# Substitutions in a minibinder against an FMN-dependent NADH:quinone oxidoreductase

The target is an FMN-dependent NADH:quinone oxidoreductase from Albidiferax ferrireducens. Its site combines loops, a short stretch of strand and neighbouring helical residues.

Target sequence: MKLLHVDSSILGTYSVSRQLSAEIVAEWRKSRPDTTVEYLDLALNAPNHFGADAIAIKGIAQPEPTEAQRAENALSEQLVSQFLASDVIVIGAPFYNFSIPTQLKAWIDRLAQPGRTFTYNEKGPLGLATGKTVIVASTRGGAYSTSEGGQAMEHQESYLKVVFGFFGITDVRIVRAEGLAMGDAPKAAALSAARADMELATA

Starting binder, 70 residues in three helices: PEHFTEAEQRQIDEIVYLAFQFGELLPLVLRELDRIIAEARAKGEEGSSRARIARLAKRIILAIQAMRRQ

The two are predicted to dock like this:
């Protein structure tokens, strides 16, 4: 069993998503002690913004890759290989400006690799990253899950479900702590509920 | 037979990916596929890997376009 632990929060020791993602990994290993863990901190070591050098336009113009394109392709191959080698992916995903951190998005853009995480046929796209579990430590200052208005505003959990679904991952588990900036009592309740949810998500 | 190697399938996937996930590229992709297919026909090379890839990629693109218009 191989677990990839990904953090993306820019807030260091203040980060609840880092606390929860680490706790999820610990709970997973408690029931599966032979689990090997690889750690990726995207706040410290993210790929650059998704740029033209990361896109291989092969088979159309038959271009020779530049040195910059070769470097970006090698990084993409490293990240997609690390992802595909993992059975379980635990992601710390704080809610930033209605969505995920830019560093997390940059990583996801590199995972979108034709012939590796998806393929196409006449019926449309087909995900290739099957048999994997994604567990998201979803943290939010406000509350967005308990009303239609809130649900319409969030592009964090909904986006992650769409993109991992495109890769063929239907087992996406959410461990949510929201309302963290709404007072001490709401924060304590949110963390207690999240810890109960992580016991279920790791069973 | 319509067998494609892993490398050929990756090329097909790359072409279709560019067409749909980079929306501005769709007309360029279709124009280049048509050029490749026409060139292969003119040279009697319709059975080549390059021509077979271009035809399948085009067929997939058109099938997906048709589904999305409905």
């Amino acid at each position: 069993m191989k677990l990839l632990h990904v953090d993306s929060s820019i807030l260091g020791t203040y980060s609840v998503s880092r606390q929860l993602s680490a706790e999820i990994v610990a709970e997973w290993r408690k029931s599966r002690p032979d689990t090997t863990v690889e750690y990726l901190d995207l706040a410290l070591n993210a790929p650059n913004h998704f740029g033209a050098d990361a896109i291989a336009i092969k088979g159309i113009a038959q271009p020779e890759p530049t040195e910059a394109q070769r470097a970006e392709n090698a990084l993409s191959e490293q990240l997609v290989s690390q992802f595909l080698a993992s059975d379980v992916i635990v992601i710390g995903a704080p809610f930033y400006n209605f969505s995920i951190p830019t560093q997390l998005k940059a990583w996801i853009d590199r995972l979108a690799q034709p012939g590796r995480t998806f393929t196409y046929n006449e019926k449309g796209p087909l995900g290739l990253a099957t048999g994997k579990t994604v567990i998201v430590a979803s943290t939010r200052g406000g509350a967005y899950s308990t009303s239609e208005g809130g649900q319409a505003m969030e592009h964090q959990e909904s986006y992650l479900k769409v993109v991992f679904g495109f890769f063929g991952i239907t087992d996406v588990r959410i461990v949510r702590a929201e309302g963290l900036a709404m007072g001490d009592a709401p924060k304590a309740a949110a963390l207690s509920a999240a810890r109960a949810d992580m016991e279920l998500a790791t069973a | 037979p319509e067998h494609f190697t892993e490398a050929e399938q990756r090329q097909i996937d790359e072409i279709v990916y560019l067409a749909f996930q980079f929306g501005e590229l769709l007309p360029l992709v279709l124009r280049e596929l048509d050029r490749i297919i026409a060139e292969a026909r003119a040279k009697g090379e319709e059975g080549s890997s390059r021509a077979r890839i271009a035809r399948l990629a085009k067929r997939i693109i058109l099938a997906i376009q048709a589904m999305r218009r409905q």

On the target, one part of the site runs from Ala112 to Gly124 and faces binder helices 1 and 3. Another is a hydrophobic patch comprising Phe50, Ile55, Ile57 and Ile60.

All structures and outcomes here come from computation, not experiment. Each trial is compared with the reference, the best design up to that point.

## Trial 1: p.Tyr17Ile

With p.Tyr17Ile in helix 1, the modelled interaction gets weaker. The binder's Tyr17 rests against target Pro114 and Phe118, whereas the variant cannot be placed with confidence. A broad ring plausibly covers these residues better than a branched chain, but the uncertain structure leaves this unconfirmed.

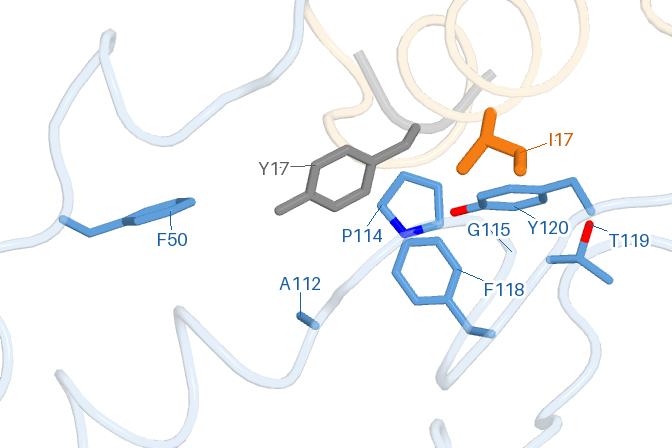
Binder p.Tyr17Ile near target Pro114 and Phe118, with the old side chain gray, the new one orange and target residues blue. Dashes in these pictures mark polar contacts in a single prediction; only those that persist from model to model count as bonds in the text.

## Trial 2: p.Asp13Thr

The substitution p.Asp13Thr in helix 1 leaves predicted binding about the same. Threonine keeps aspartate's hydrogen bond to target Thr119 but loses those to the backbone of Gly115 and Tyr120. New packing, including against target Phe118, may compensate. The reference keeps Asp13.

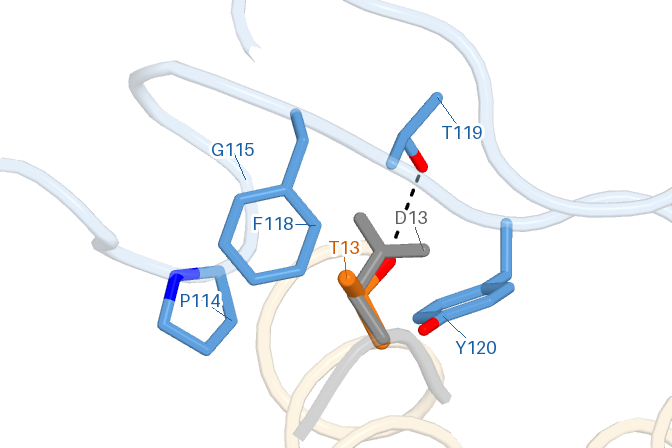
Binder p.Asp13Thr beside target Gly115, Phe118, Thr119 and Tyr120.

## Trial 3: p.Arg10Tyr

The calculation favors p.Arg10Tyr, also in helix 1. The binder's arginine lies near the likewise positive target Arg116, while tyrosine lies against Gly115 and Arg116. Relief of repulsion and added packing may both help in this background. The variant becomes the reference.

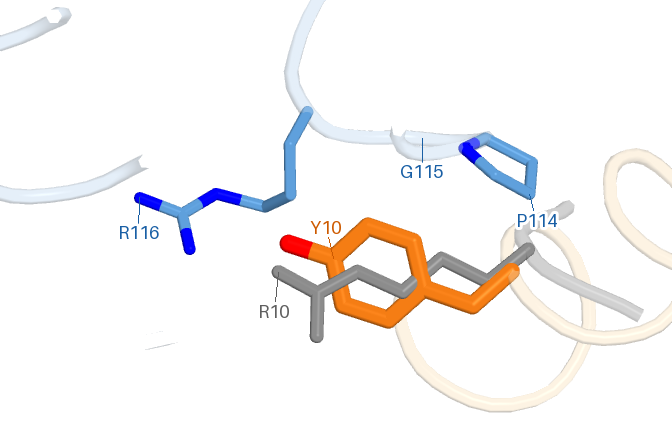
Binder p.Arg10Tyr beside target Gly115 and Arg116.

## Trial 4: p.Glu14Asp

Shortening a helix 1 side chain with p.Glu14Asp is predicted to diminish binding. Glutamate touches target Ala56 and Pro114, but aspartate meets Lys58 instead, and binder Asp13 loses its hydrogen bond to the target's Gly115 backbone. With charge unchanged, reach seems to matter. Glu14 stays.

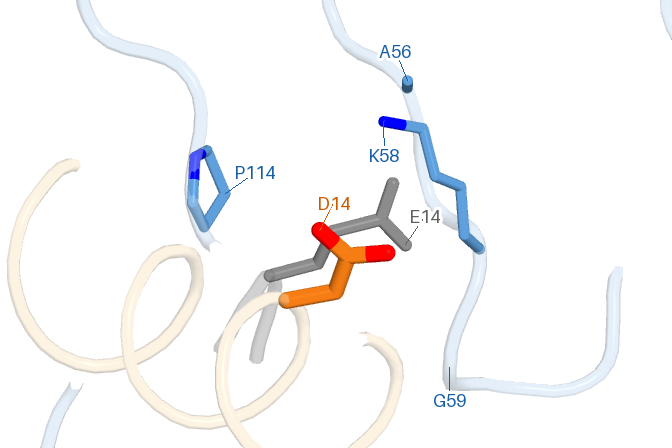
Binder p.Glu14Asp among target Ala56, Lys58 and Pro114.

## Trial 5: p.Glu14Asn and p.Gln21Asp

Together, p.Glu14Asn and p.Gln21Asp in helix 1 come out behind in the prediction. Asparagine retains target Pro114 but loses Ala56. Binder Gln21 only grazes target Tyr120 and Phe166, and aspartate grazes Tyr120 alone. Shortening residue 14 may again be costly, although neither substitution is isolated.

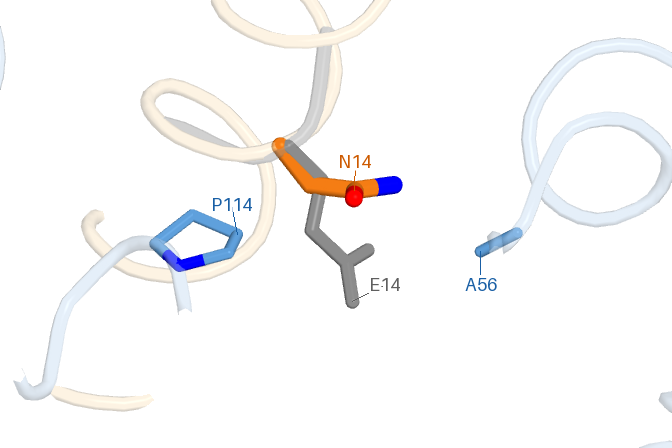
Binder p.Glu14Asn near target Ala56 and Pro114.

## Trial 6: p.Tyr10Met and p.Phe22Met

The pair p.Tyr10Met and p.Phe22Met is predicted to destabilize the complex. In the reference, binder Tyr10 contacts target Gly115 and Arg116, and Phe22, in the loop after helix 1, contacts target Phe50 and Ile55. Flexible methionines may substitute poorly for rigid rings, but the variant has no reliable modelled placement and the two effects cannot be separated.

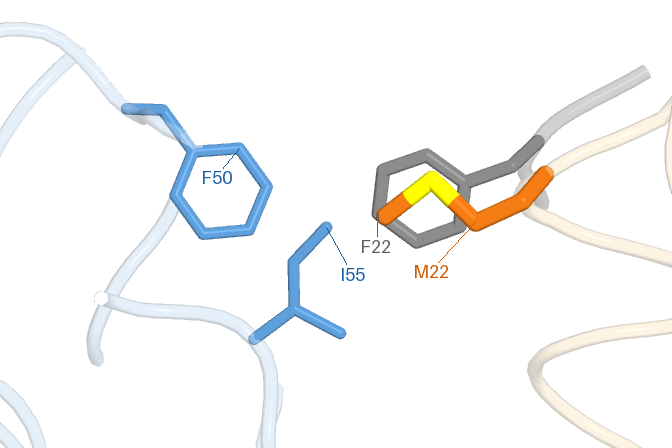
Binder p.Phe22Met near target Phe50 and Ile55.

## Trial 7: p.Phe20Asp

With p.Phe20Asp in helix 1, the modelled interaction gets much stronger. The binder's phenylalanine has no consistent partner, whereas aspartate touches and hydrogen-bonds to target Tyr120. A carboxylate is a good acceptor for a tyrosine hydroxyl, which may explain the gain.

Binder Gln9 also gains a hydrogen bond to that tyrosine's backbone, and binder Ile64 packs against the same residue. This design becomes the reference.

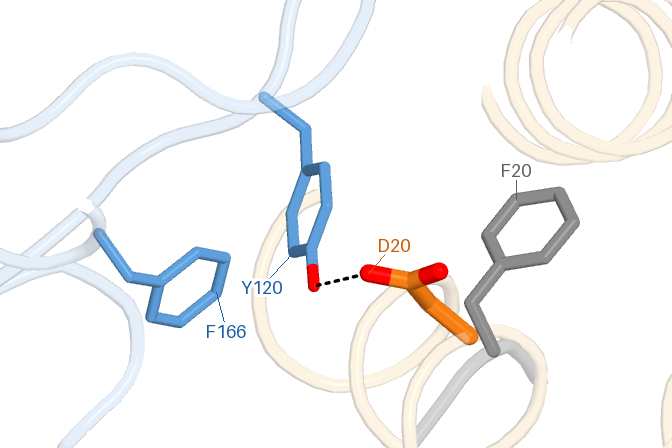
Binder p.Phe20Asp near target Tyr120 and Phe166.

## Trial 8: p.Tyr10Arg

Restoring arginine with p.Tyr10Arg makes little difference to the prediction. Tyrosine now contacts only target Gly115. Arginine hydrogen-bonds to the target's Pro114 backbone and leans against Arg116, perhaps offsetting their repulsion. Tyrosine's earlier advantage thus appears to depend on context, and the reference is unchanged.

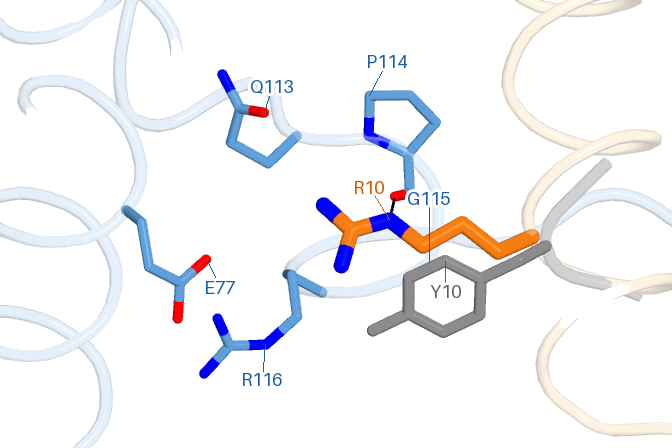
Binder p.Tyr10Arg beside target Pro114, Gly115 and Arg116.

## Trial 9: p.Asp13Lys and p.Glu14Ile

The combination of p.Asp13Lys and p.Glu14Ile is strongly disfavored by the calculation. Lysine only brushes the target, losing aspartate's hydrogen bonds to Thr119 and the Tyr120 backbone. Isoleucine keeps target Pro114 and adds Ile60, while binder Gln9 loses its backbone partner. The broken hydrogen bonds are a plausible cause, but either substitution could contribute.

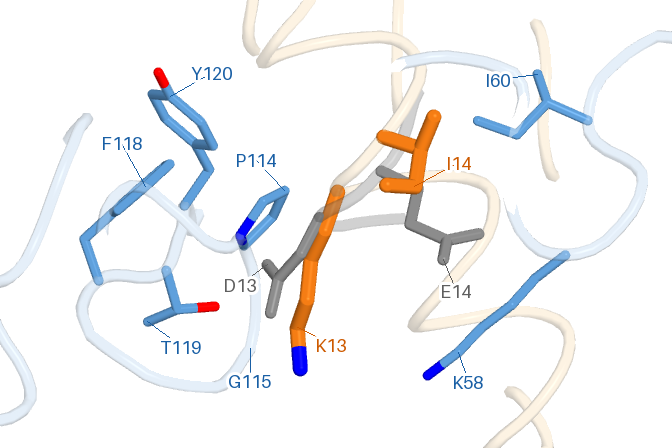
Binder p.Asp13Lys and p.Glu14Ile near target Ile60, Pro114, Thr119 and Tyr120.

## Trial 10: p.Gln11Arg

Predicted binding holds about level with p.Gln11Arg in helix 1. Glutamine has no lasting target contact, while arginine reaches target Gly59 and hydrogen-bonds to its backbone. An added bond need not bring a net gain, and the substitution is not kept.

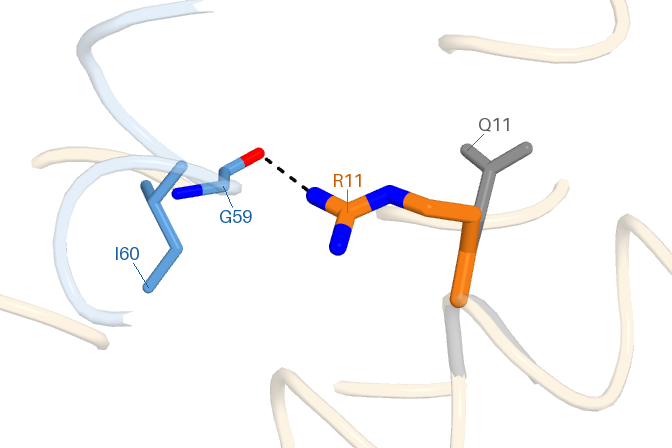
Binder p.Gln11Arg near target Gly59 and Ile60.

## Trial 11: p.Asp13Glu

Lengthening the side chain with p.Asp13Glu is predicted to diminish binding sharply. Glutamate still hydrogen-bonds to target Thr119 but loses Pro114 and the Tyr120 backbone, which binder Gln9 also releases. The charge is the same, so the extra methylene probably spoils a close geometric fit. Asp13 stays.

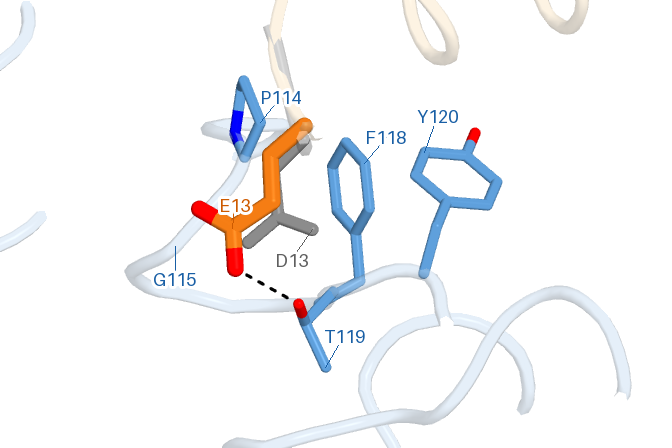
Binder p.Asp13Glu beside target Pro114, Thr119 and Tyr120.

## Trial 12: p.Tyr10Arg and p.Val16Ala

Combining p.Tyr10Arg with p.Val16Ala in helix 1 leaves the modelled interaction about as strong. Arginine skims target Pro114 in place of tyrosine's contact with Gly115, and alanine touches target Tyr120 as valine does. Since p.Tyr10Arg alone is also neutral, position 16 seems to tolerate a smaller side chain. Neither substitution is adopted here.

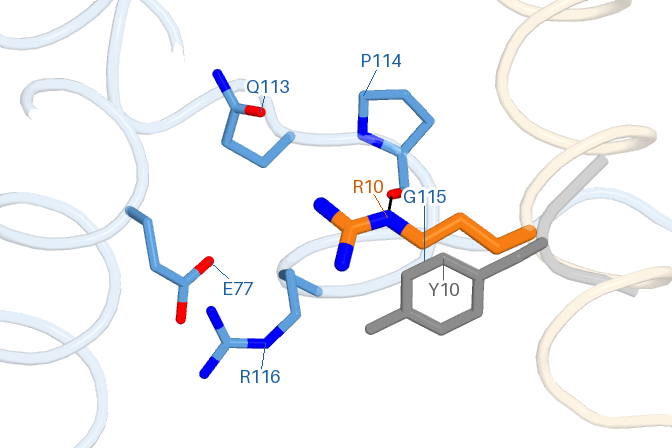
Binder p.Tyr10Arg near target Pro114, Gly115 and Arg116.

## Trial 13: p.Tyr10Arg and p.Leu28Tyr

The pairing of p.Tyr10Arg with p.Leu28Tyr is predicted to boost binding. Arginine makes the same contacts as in trial 8. In helix 2, binder Leu28 has no regular partner, but the longer tyrosine reaches target Ile60, offering a ring to its hydrophobic side chain.

Because p.Tyr10Arg alone is neutral against this same reference, Tyr28 probably supplies the gain. Both substitutions enter the new reference.

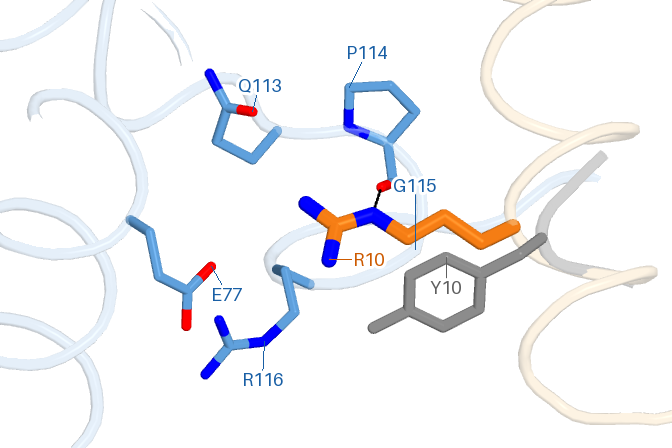
Binder p.Tyr10Arg beside target Pro114 and Arg116.

## Trial 14: p.Gln9Arg

The calculation is essentially indifferent to p.Gln9Arg in helix 1. Arginine preserves glutamine's hydrogen bond to the target's Tyr120 backbone and adds one to Thr119. Either long polar side chain appears adequate, and Gln9 remains.

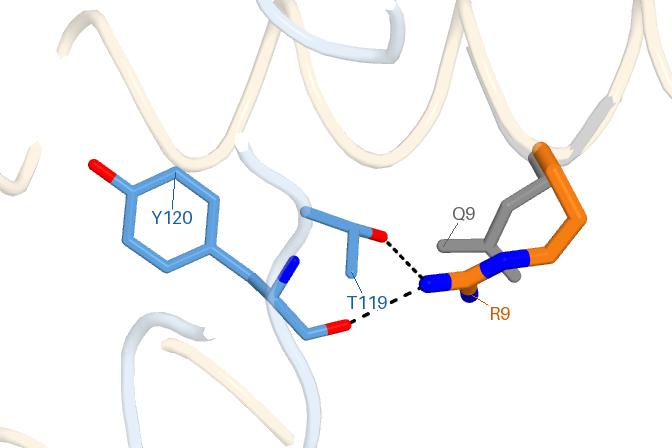
Binder p.Gln9Arg beside target Thr119 and Tyr120.

## Trial 15: p.Gln21Met

With p.Gln21Met, the design comes out about even in the prediction. Methionine settles against target Phe166, where glutamine makes only glancing contact with Phe166 and Tyr120. The pairing is chemically reasonable but brings no clear benefit, so it is not retained.

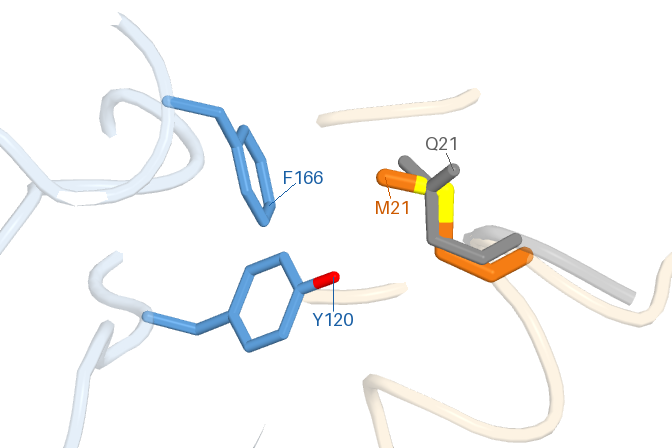
Binder p.Gln21Met near target Tyr120 and Phe166.

## Trial 16: p.Met67Arg

In helix 3, p.Met67Arg leaves the predicted stability of the complex about unchanged. Both side chains lie along target Lys123, and arginine adds hydrogen bonds to the backbone of Glu122 and Lys123. Competition from water may limit their value. The reference keeps Met67.

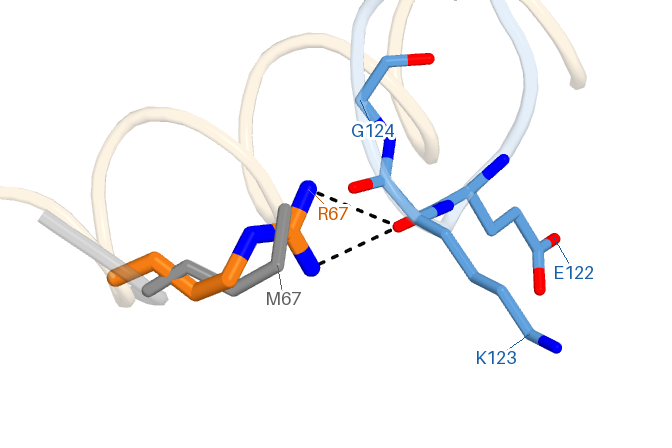
Binder p.Met67Arg beside target Glu122 and Lys123.

## Trial 17: p.Asp13Asn

The substitution p.Asp13Asn is disfavored by the calculation and is not kept. Asparagine preserves the packing and the hydrogen bonds to target Thr119 and the Tyr120 backbone, but loses both the charge and the bond to the Gly115 backbone. Threonine gives up these too without penalty in the starting design, so contacts alone do not explain the difference.

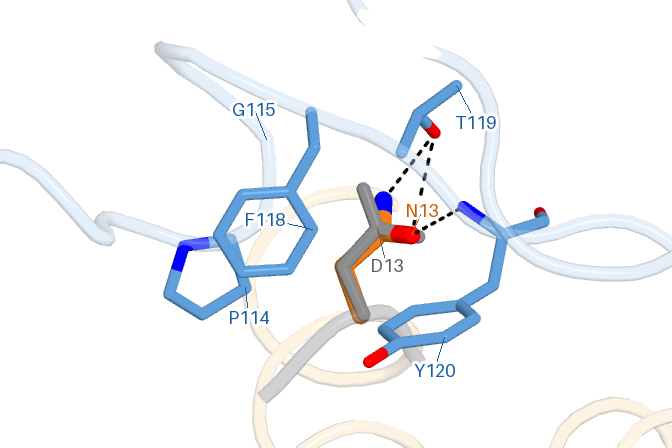
Binder p.Asp13Asn beside target Gly115, Thr119 and Tyr120.

## Trial 18: p.Asp13Val

The modelled interaction weakens with p.Asp13Val, and the reference stands. Valine touches target Pro114 and Tyr120 but makes none of aspartate's hydrogen bonds. Its shape resembles that of the tolerated threonine, suggesting that a polar group matters here, although the two are tested in different backgrounds.

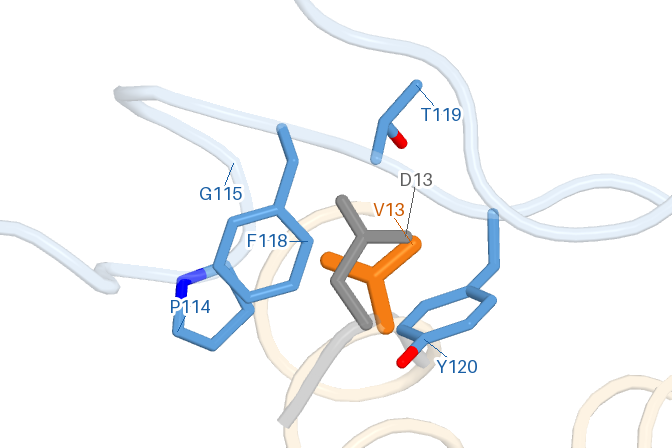
Binder p.Asp13Val near target Pro114, Thr119 and Tyr120.

## What this target wants from a binder

The best design is that of trial 13, predicted to bind far more strongly than the starting binder and modelled with a confident interface. It carries p.Phe20Asp and p.Leu28Tyr, with position 10 back at arginine.

Final sequence: PEHFTEAEQRQIDEIVYLADQFGELLPYVLRELDRIIAEARAKGEEGSSRARIARLAKRIILAIQAMRRQ

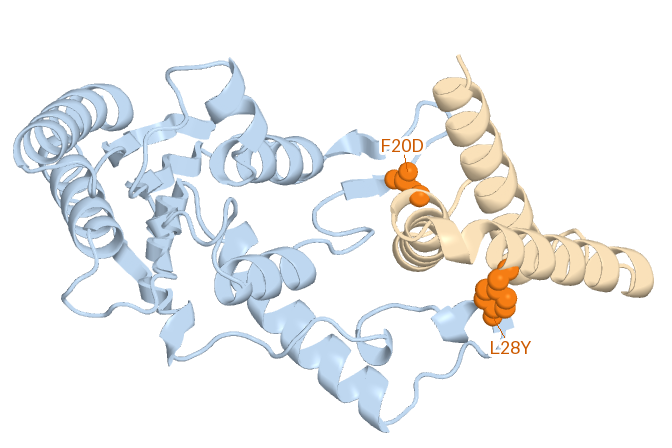
The whole final complex, with the target pale blue, the binder pale orange and side chains that differ from the start as orange spheres.

The predictions favor short acidic side chains at two binder positions: Asp13, which hydrogen-bonds to target Gly115, Thr119 and Tyr120, and Asp20, which engages Tyr120. They also favor a ring at Tyr17 against target Pro114 and Phe118, the reach of Glu14 toward target Ala56 and Pro114, and, by inference, Tyr28 against target Ile60.

Binder Leu18 and Phe22 cover more of the hydrophobic patch, while binder Arg59 forms a salt bridge with target Glu122 and binder Ile60 and Ile64 flank target Tyr120. None of these is tested on its own.

Binder positions 9, 11, 16, 21 and 67 tolerate the alternatives described without predicted gain, and position 10 accepts arginine or tyrosine once Asp20 is present. The calculations argue against shortening residue 14, replacing Tyr17 with isoleucine and, above all, lengthening residue 13, where even asparagine and valine fall behind aspartate.